A Minibinder for a Dyadobacter Ester Cyclase

The site on this ester cyclase from Dyadobacter posed two chemical problems at once. An exposed strand offered backbone groups in need of hydrogen-bond partners, while the helices beside it presented aromatic and aliphatic side chains bordered by charges. A binder of 63 residues had to suit both surfaces. All structures and binding effects described here came from computation, and none was measured.

Target sequence: MGTKESTLLYRWFDQVWNKNDENAIGLLMTDHADFQGIETKSGTKGAPAFKLFFQDFTTQFHNIHIEVEEVISEGEMEAARTVITAKHAATGKDVVIPGLCMVKVESGQIAQAWNSYDFLSMHQQLGGKLVSATDSQFQQ

Starting binder sequence: DEVLAVYRLIQEDDVDPDPLLPYLRRYVKYNIAGALDDDVSVDIYPEYDDDGKPYALIVIRRR

Co-folded model of the target and the binder:
């Protein structure tokens, strides 16, 4: 496989996220897919669970673009280094979220995914500051 | 349960962090708490300071 454009993971980012095509989720991800690193709603898995995450994220962020910097593939595994850019709808502020994604492919669909996105940096770009504290009332 | 650490996500502007807190929980568990097992939990509470400004209280516990 000589180009990133021929990978499933590139098509996933292109169709689902960059073309805002919710219907592509069920075409490119199995109904039983297990994915980590992204918060999902209780009691759902696979493409249906990802649709809920997608709907929530696209409500809160507009102008979503995922630049796929590199993709590697070996056997049924693919991995991508990405940069998400988006506009926070409530404030109009732009965010830049670098990340990594690795997937296991099953019959042309994502069957398992591991995601690492810097959501703390996202909060910091939106004015958040993480400070440590010790509070004895929380000791058990 | 044993509290391992407490953090606050304070806001330096008028952004309400509450809608975005679900994205933060897994980040904290794996990148700040360093835990890959089920014995560690991260709980995030939307809170308000004395001036009514929203922040999030983040508590890392061993169950």
């Amino acid at each position: 496989m000589g180009t990133k454009e021929s990978t499933l993971l590139y098509r996933w980012f292109d169709q689902v996220w960059n073309k805002n095509d919710e219907n592509a989720i069920g075409l490119l991800m199995t109904d039983h897919a297990d994915f980590q690193g992204i918060e999902t709603k209780s009691g759902t898995k696979g493409a249906p669970a990802f649709k809920l995450f997608f709907q929530d994220f696209t409500t809160q962020f507009h102008n979503i673009h995922i630049e796929v910097e590199e993709v590697i593939s070996e056997g049924e595994m693919e991995a991508a280094r990405t940069v998400i850019t988006a506009k926070h709808a409530a404030t109009g502020k732009d965010v830049v979220i670098p990340g990594l994604c690795m997937v296991k492919v099953e019959s042309g669909q994502i069957a398992q995914a591991w995601n690492s996105y810097d959501f703390l940096s996202m909060h910091q770009q939106l004015g958040g500051k993480l400070v440590s504290a010790t509070d004895s009332q929380f000791q058990q | 349960d044993e509290v391992l650490a407490v953090y606050r996500l304070i806001q330096e502007d008028d952004v309400d962090p509450d809608p975005l807190l679900p994205y933060l929980r897994r980040y904290v568990k794996y990148n700040i708490a360093g835990a890959l097992d089920d014995d560690v939990s991260v709980d995030i509470y939307p809170e308000y300071d004395d001036d009514g400004k929203p922040y999030a209280l983040i508590v890392i516990r061993r169950r």

In the starting model, which served as the first working design, the binder's first strand paired with the target's strand around Lys129 to Ala133. Its helix laid Leu20, Tyr23, Leu24 and Tyr27 against the neighbouring hydrophobic surface.

When p.Val6Ala/p.Tyr27Ser was applied to the binder, predicted binding went down. Ala6 kept the backbone hydrogen bond to the target's Ala133 but lost the packing that valine had supplied. Ser27 traded the ring's contacts with target Asp118 and Leu120 for hydrogen bonds to the backbone of Phe119 and Leu120 and some packing on Phe119. Both side chains shrank, so reduced burial was a plausible cause, though neither could be blamed individually.

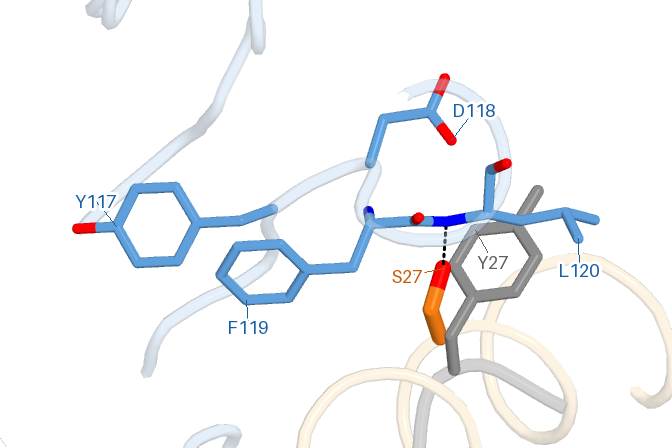
The p.Tyr27Ser site beside target Tyr117, Asp118, Phe119 and Leu120, with the old side chain gray, the new one orange and target residues blue. Dashes in these pictures mark polar contacts in a single prediction; the discussion ignores those that don't recur across predictions.

With p.Val6Tyr/p.Pro19Ser in place, the target was predicted to be engaged far worse than by the working design, and no reliable bound arrangement emerged. Val6 had rested on the target's Ala133, and the backbone of Pro19 had hydrogen-bonded to its Gln60. Tyrosine may have crowded the paired strands, or serine may have loosened the start of the helix.

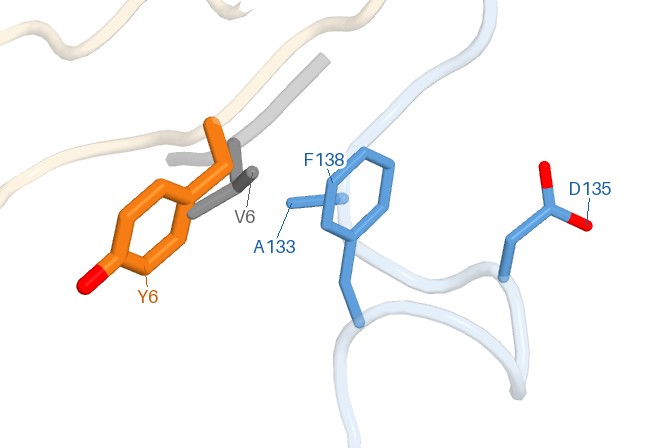
The p.Val6Tyr site with target Ala133, Asp135 and Phe138.

Incorporating p.Glu12Asp/p.Ile58Ala sharply reduced predicted affinity and left the binder's placement uncertain. Glu12 had made a backbone hydrogen bond with target Gly127, which aspartate could in principle also make. Ile58, in the binder's third strand, had only grazed target Leu130. These contacts did not explain the loss, although trimming an isoleucine could have weakened the binder's own core.

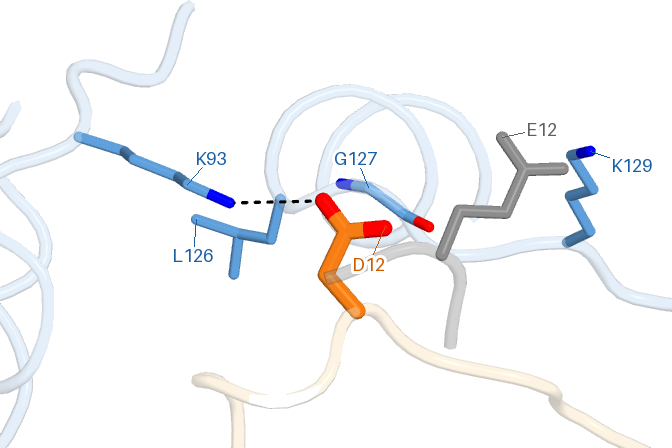
The p.Glu12Asp site with target Lys93, Leu126, Gly127 and Lys129.

Next to the working design, the p.Tyr23Glu candidate was predicted to bind far worse, with no dependable model of the complex. Tyr23 had nestled among the target's Phe53, Phe57, Phe119 and Met122, hydrogen-bonding to Asp56 and the Phe57 backbone. Glutamate presumably suffered twice, by bringing a charge into a hydrophobic pocket and by approaching another carboxylate.

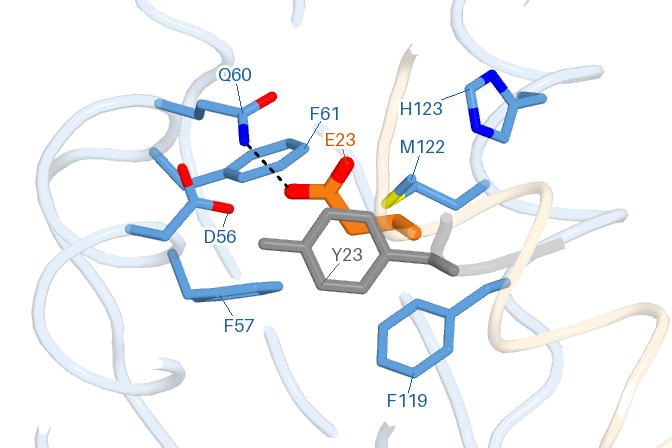
The p.Tyr23Glu site with target Asp56, Phe57, Phe119, Met122 and their neighbours.

Placing p.Asp13Tyr/p.Val15Met on the binder sent computed binding far down, and the complex could not be modelled with confidence. In this loop, Asp13 had formed a salt bridge with target Lys93, and Val15 had leaned on Thr91. The loop may have accommodated two larger side chains poorly, but their effects could not be separated.

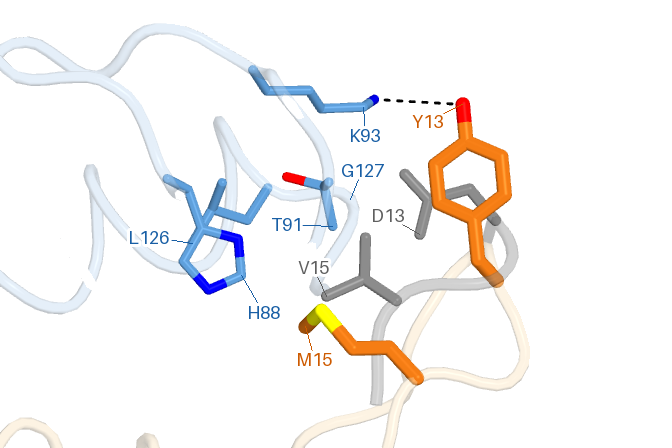
The p.Asp13Tyr/p.Val15Met sites with target His88, Thr91, Lys93, Leu126 and Gly127.

The next candidate, p.Val15His/p.Pro22Arg, left predicted binding about unchanged. His15 retained the contact with target Thr91, packed on Leu126 and hydrogen-bonded to that residue's backbone. Arg22 exchanged proline's packing on target Glu39 for a salt bridge with Asp56. Exposed polar interactions often barely repay the water they displace, which may explain the lack of gain. The pair was not retained.

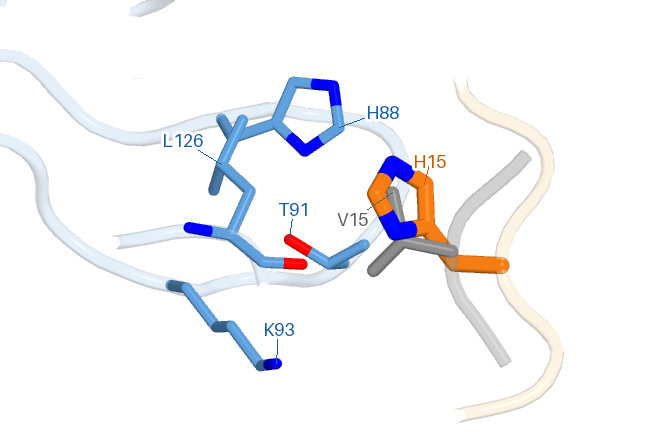
The p.Val15His site with target His88, Thr91, Lys93 and Leu126.

When p.Leu20Gln was introduced, predicted binding fell steeply and no trustworthy docked structure remained. Leu20 had packed against the target's Gln60, Phe61 and Met122, with its backbone hydrogen-bonded to His123. Glutamine is similar in size but ends in an amide, so this single mutation suggested that the position needed a nonpolar side chain.

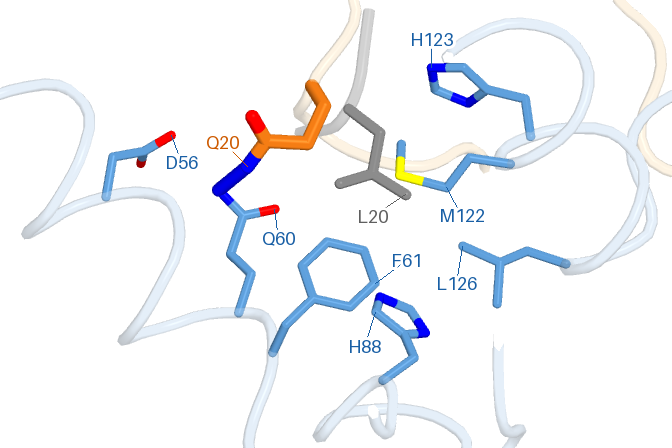
The p.Leu20Gln site with target Gln60, Phe61, Met122, His123 and their neighbours.

With p.Arg61Glu in place, the target was engaged about as well as by the working design, according to the prediction. Neither side chain at this third-strand position made a lasting contact with the target, which probably explained the tolerance of a charge reversal. Arg61 stayed.

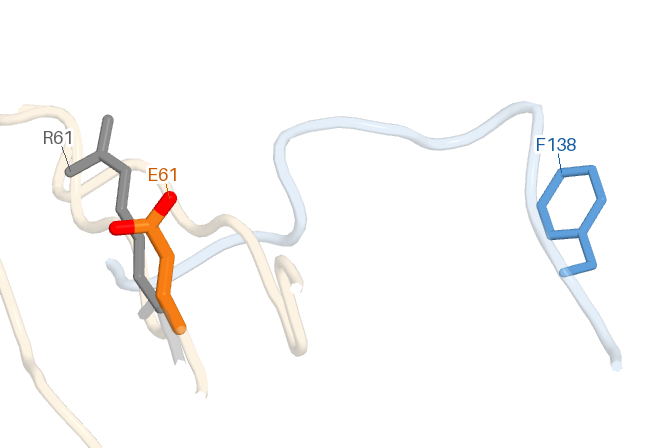
The p.Arg61Glu site with target Phe138.

Incorporating p.Tyr23Phe/p.Leu57Ile did not appreciably alter predicted affinity. Phe23 filled the same pocket and packed against target Asp56, but lacked both of tyrosine's hydrogen bonds. Ile57, in the binder's third strand, reached the target's Phe138, whereas leucine had made no steady contact. Either the hydroxyl mattered little in this setting or the new packing offset its loss. Neither mutation was kept.

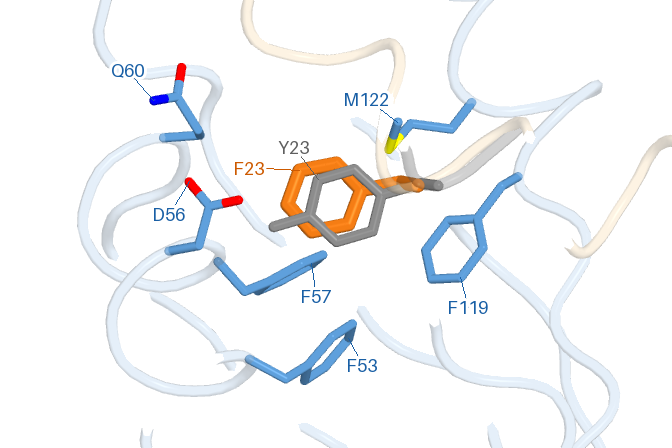
The p.Tyr23Phe site with target Phe53, Asp56, Phe57, Gln60, Phe119 and Met122.

Compared with the working design, the p.Ala5Arg/p.Lys29Arg/p.Leu36Asp candidate was predicted to bind better. The three positions, in the first strand, the helix and a loop respectively, made no persistent target contact before or after. The binder's Tyr30, however, now packed on target Gln36 and Gly37. The effect may have been indirect, and no single mutation could be credited. All three entered the working design.

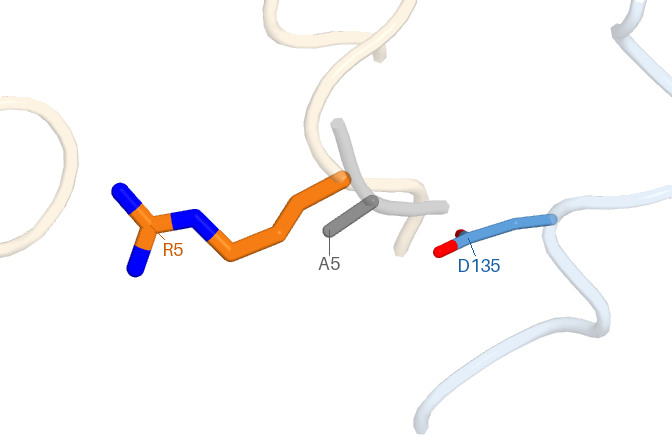
The p.Ala5Arg site with target Asp135.

Adding p.Asp13Asn to the binder raised computed binding above that of the working design. The salt bridge to target Lys93 gave way to a hydrogen bond with the backbone of Leu126. Unlike aspartate, asparagine can donate a hydrogen bond, and it costs less to remove from water, so it apparently suited this loop better. Asn13 was carried forward.

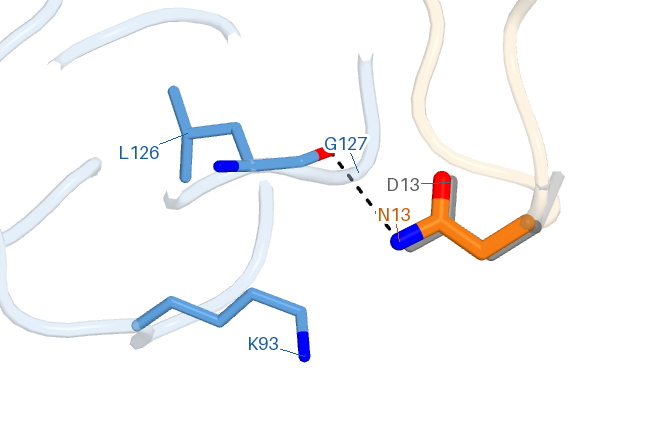
The p.Asp13Asn site with target Lys93, Leu126 and Gly127.

Another candidate, p.Leu4Arg/p.Ile10Phe/p.Leu21Phe, hurt predicted binding badly. Position 4 held no steady contact either way, Phe10 preserved the backbone bond to target Lys129 and the packing on Val131, and Phe21 lost leucine's faint touch on His123. Elsewhere, the binder's Gln11 lost its hydrogen bond to the target's Leu126 backbone, Glu12 left Lys129, and Leu20 shifted from Gln60 toward His123. The new side chains may have disturbed how strand and helix sat together.

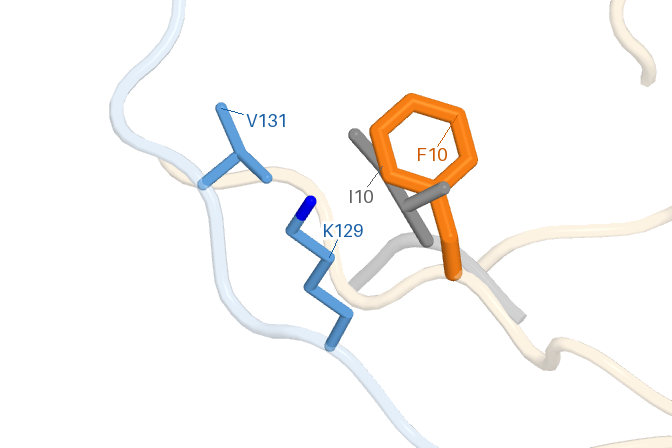
The p.Ile10Phe site with target Lys129 and Val131.

When p.Asp51Asn was applied, predicted binding stayed essentially flat. This loop position lay away from the target, and neither residue made a steady contact with it. The same exchange that had helped at position 13 apparently had nothing to act on here, and it was not adopted.

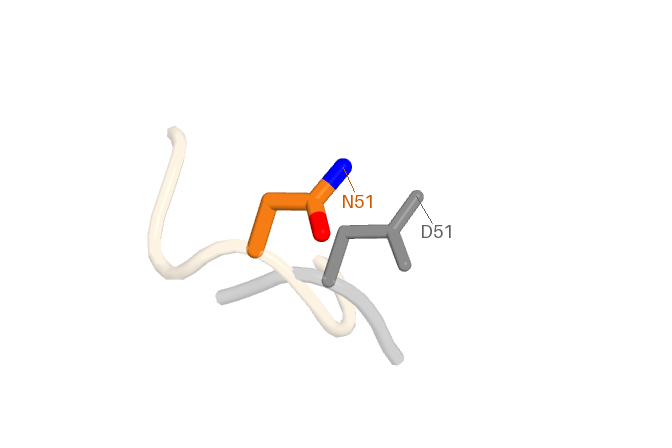
The p.Asp51Asn site, with no target residue near enough to be drawn.

With p.Tyr23Phe as the only mutation, the target was predicted to be engaged far worse than by the working design. The ring stayed in its pocket, but the hydrogen bonds to target Asp56 and the Phe57 backbone disappeared. The binder's Pro19 also lost its bond to Gln60, and Leu20 moved from Met122 toward His123. The hydroxyl thus seemed to help position the helix. The earlier, neutral result with Phe23 had involved Ile57 and an older working design, so the cost apparently depended on context.

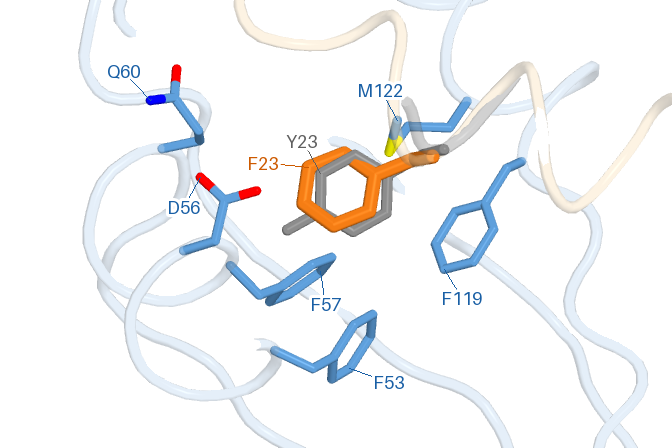
The p.Tyr23Phe site among target Phe53, Asp56, Phe57, Gln60, Phe119 and Met122.

Incorporating p.Leu9Met/p.Tyr23Val/p.Tyr30Thr greatly reduced predicted affinity and yielded no credible binding geometry. Leu9 had packed on the target's His123 and Gly128 to Leu130, Tyr23 had filled the aromatic pocket, and Tyr30 had covered Gln36 and Gly37. Valine and threonine are short, branched residues that favor helices poorly and would probably have left gaps, although the loss could not be apportioned.

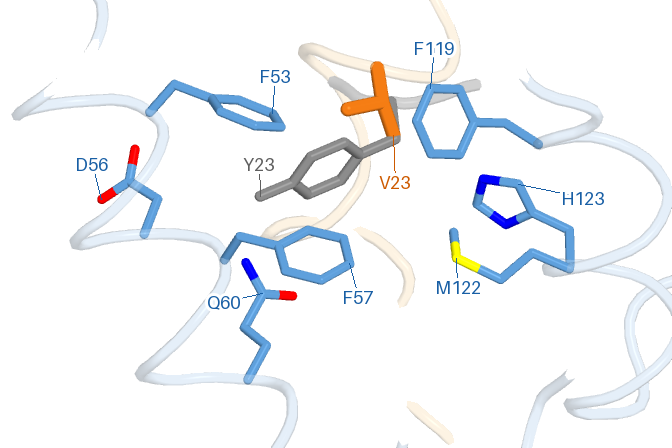
The p.Tyr23Val site with target Phe53, Asp56, Phe57, Phe119, Met122 and their neighbours.

Next to the working design, the p.Arg26Glu/p.Val28Leu candidate bound better in the prediction. Glu26 kept arginine's packing along target Gly37, Ile38 and Glu39 and added a hydrogen bond to the Gly37 backbone, despite lying near the like charge of Glu39. Leu28 brushed target Leu130, where valine had made no steady contact. The binder's Tyr27 gained packing on Tyr117 and Phe119, and Arg29 hydrogen-bonded to Gln36, while Leu9 lost contact with Lys129. The helix seemed better seated, perhaps helped by leucine's greater helical preference, though neither mutation was tested alone. Both joined the working design.

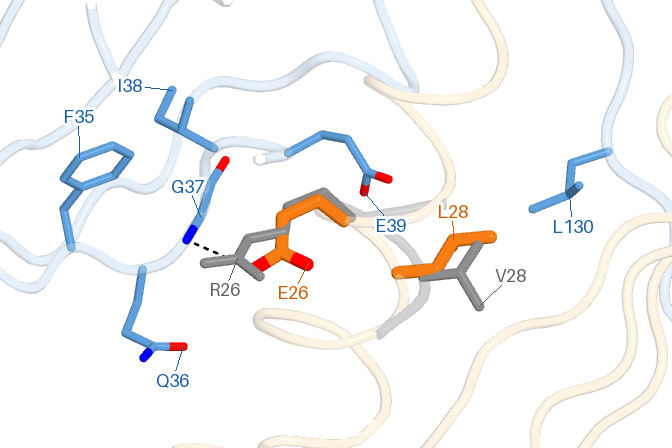
The p.Arg26Glu/p.Val28Leu sites with target Phe35 to Glu39 and Leu130.

Placing p.Tyr7His/p.Pro22Lys/p.Tyr23Leu on the binder lowered computed binding greatly. His7 held on to target Leu130 but lost Ser132, and Lys22 added a salt bridge to Asp56 while still touching Glu39. Leu23 met the pocket's hydrophobic residues without tyrosine's hydrogen bonds. Farther along the helix, Arg29 lost its bond to target Gln36 and Tyr30 lost Gly37. The new salt bridge evidently did not make up for these losses.

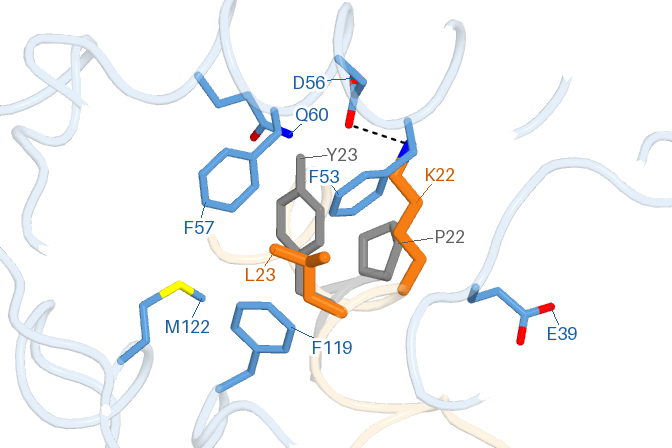
The p.Pro22Lys/p.Tyr23Leu sites with target Glu39, Phe53, Asp56, Phe57, Gln60, Phe119 and Met122.

The candidate bearing p.Asp1Thr/p.Tyr23Met/p.Tyr27His did predicted binding considerable harm. Thr1 made only a glancing new contact with target Gln140. Met23 preserved the pocket's hydrophobic contacts but neither hydrogen bond. His27 still packed on target Phe119 and Leu120, but exchanged packing on Tyr117 and Asp118 for a bond to the Tyr117 backbone, and Leu20 again slid from Gln60 toward His123. The pattern suggested that the helix sat less well without its two tyrosines, though their contributions were not separated.

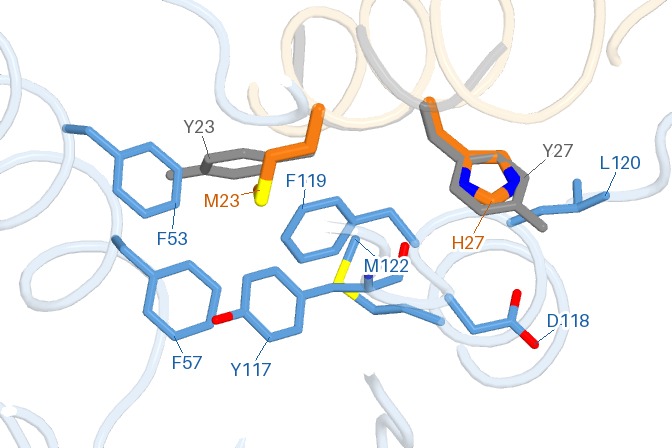
The p.Tyr23Met/p.Tyr27His sites with target Phe53, Phe57, Tyr117 to Leu120 and Met122.

The best design overall carried p.Ala5Arg/p.Asp13Asn/p.Arg26Glu/p.Val28Leu/p.Lys29Arg/p.Leu36Asp. It was predicted to bind far better than the starting design, through a confidently modelled interface.

Final binder sequence: DEVLRVYRLIQENDVDPDPLLPYLREYLRYNIAGADDDDVSVDIYPEYDDDGKPYALIVIRRR

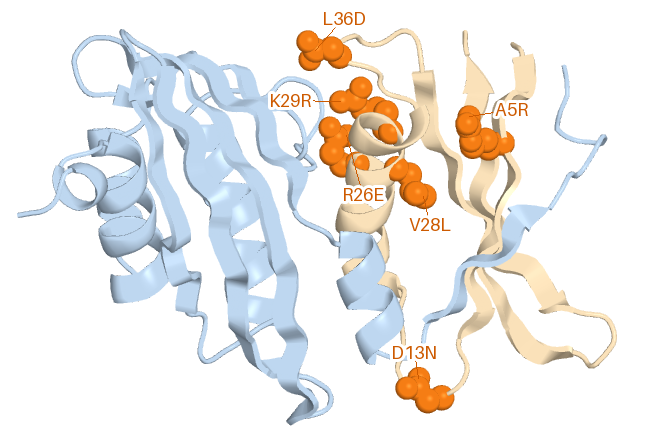
The whole final complex, with the target pale blue, the binder pale orange and the side chains that differ from the start as orange spheres.

For this target, the predictions favored a binder strand whose backbone paired with target Gly127 to Ala133, with Val6, Tyr7 and Leu9 packing alongside. In the adjoining loop, they preferred a neutral hydrogen-bond donor at position 13, directed at the target's Leu126 backbone. On the helix, they favored a nonpolar Leu20 against target Phe61 and Met122, and a tyrosine at position 23, with its ring among the phenylalanines and its hydroxyl available for hydrogen bonding. Leu24, Tyr27 and Tyr30 extended the packing in the best model, while Glu26 and Arg29 hydrogen-bonded to target Gly37 and Gln36, although these residues were not tested individually.

The predictions argued against an amide at position 20, against a carboxylate at position 23 and, in most settings, against giving up that tyrosine at all. Candidates that shrank Tyr27 or placed larger aromatic rings at positions 6 or 10 also fared poorly, always in company with other mutations, and those that added a salt bridge to target Asp56 showed no predicted gain.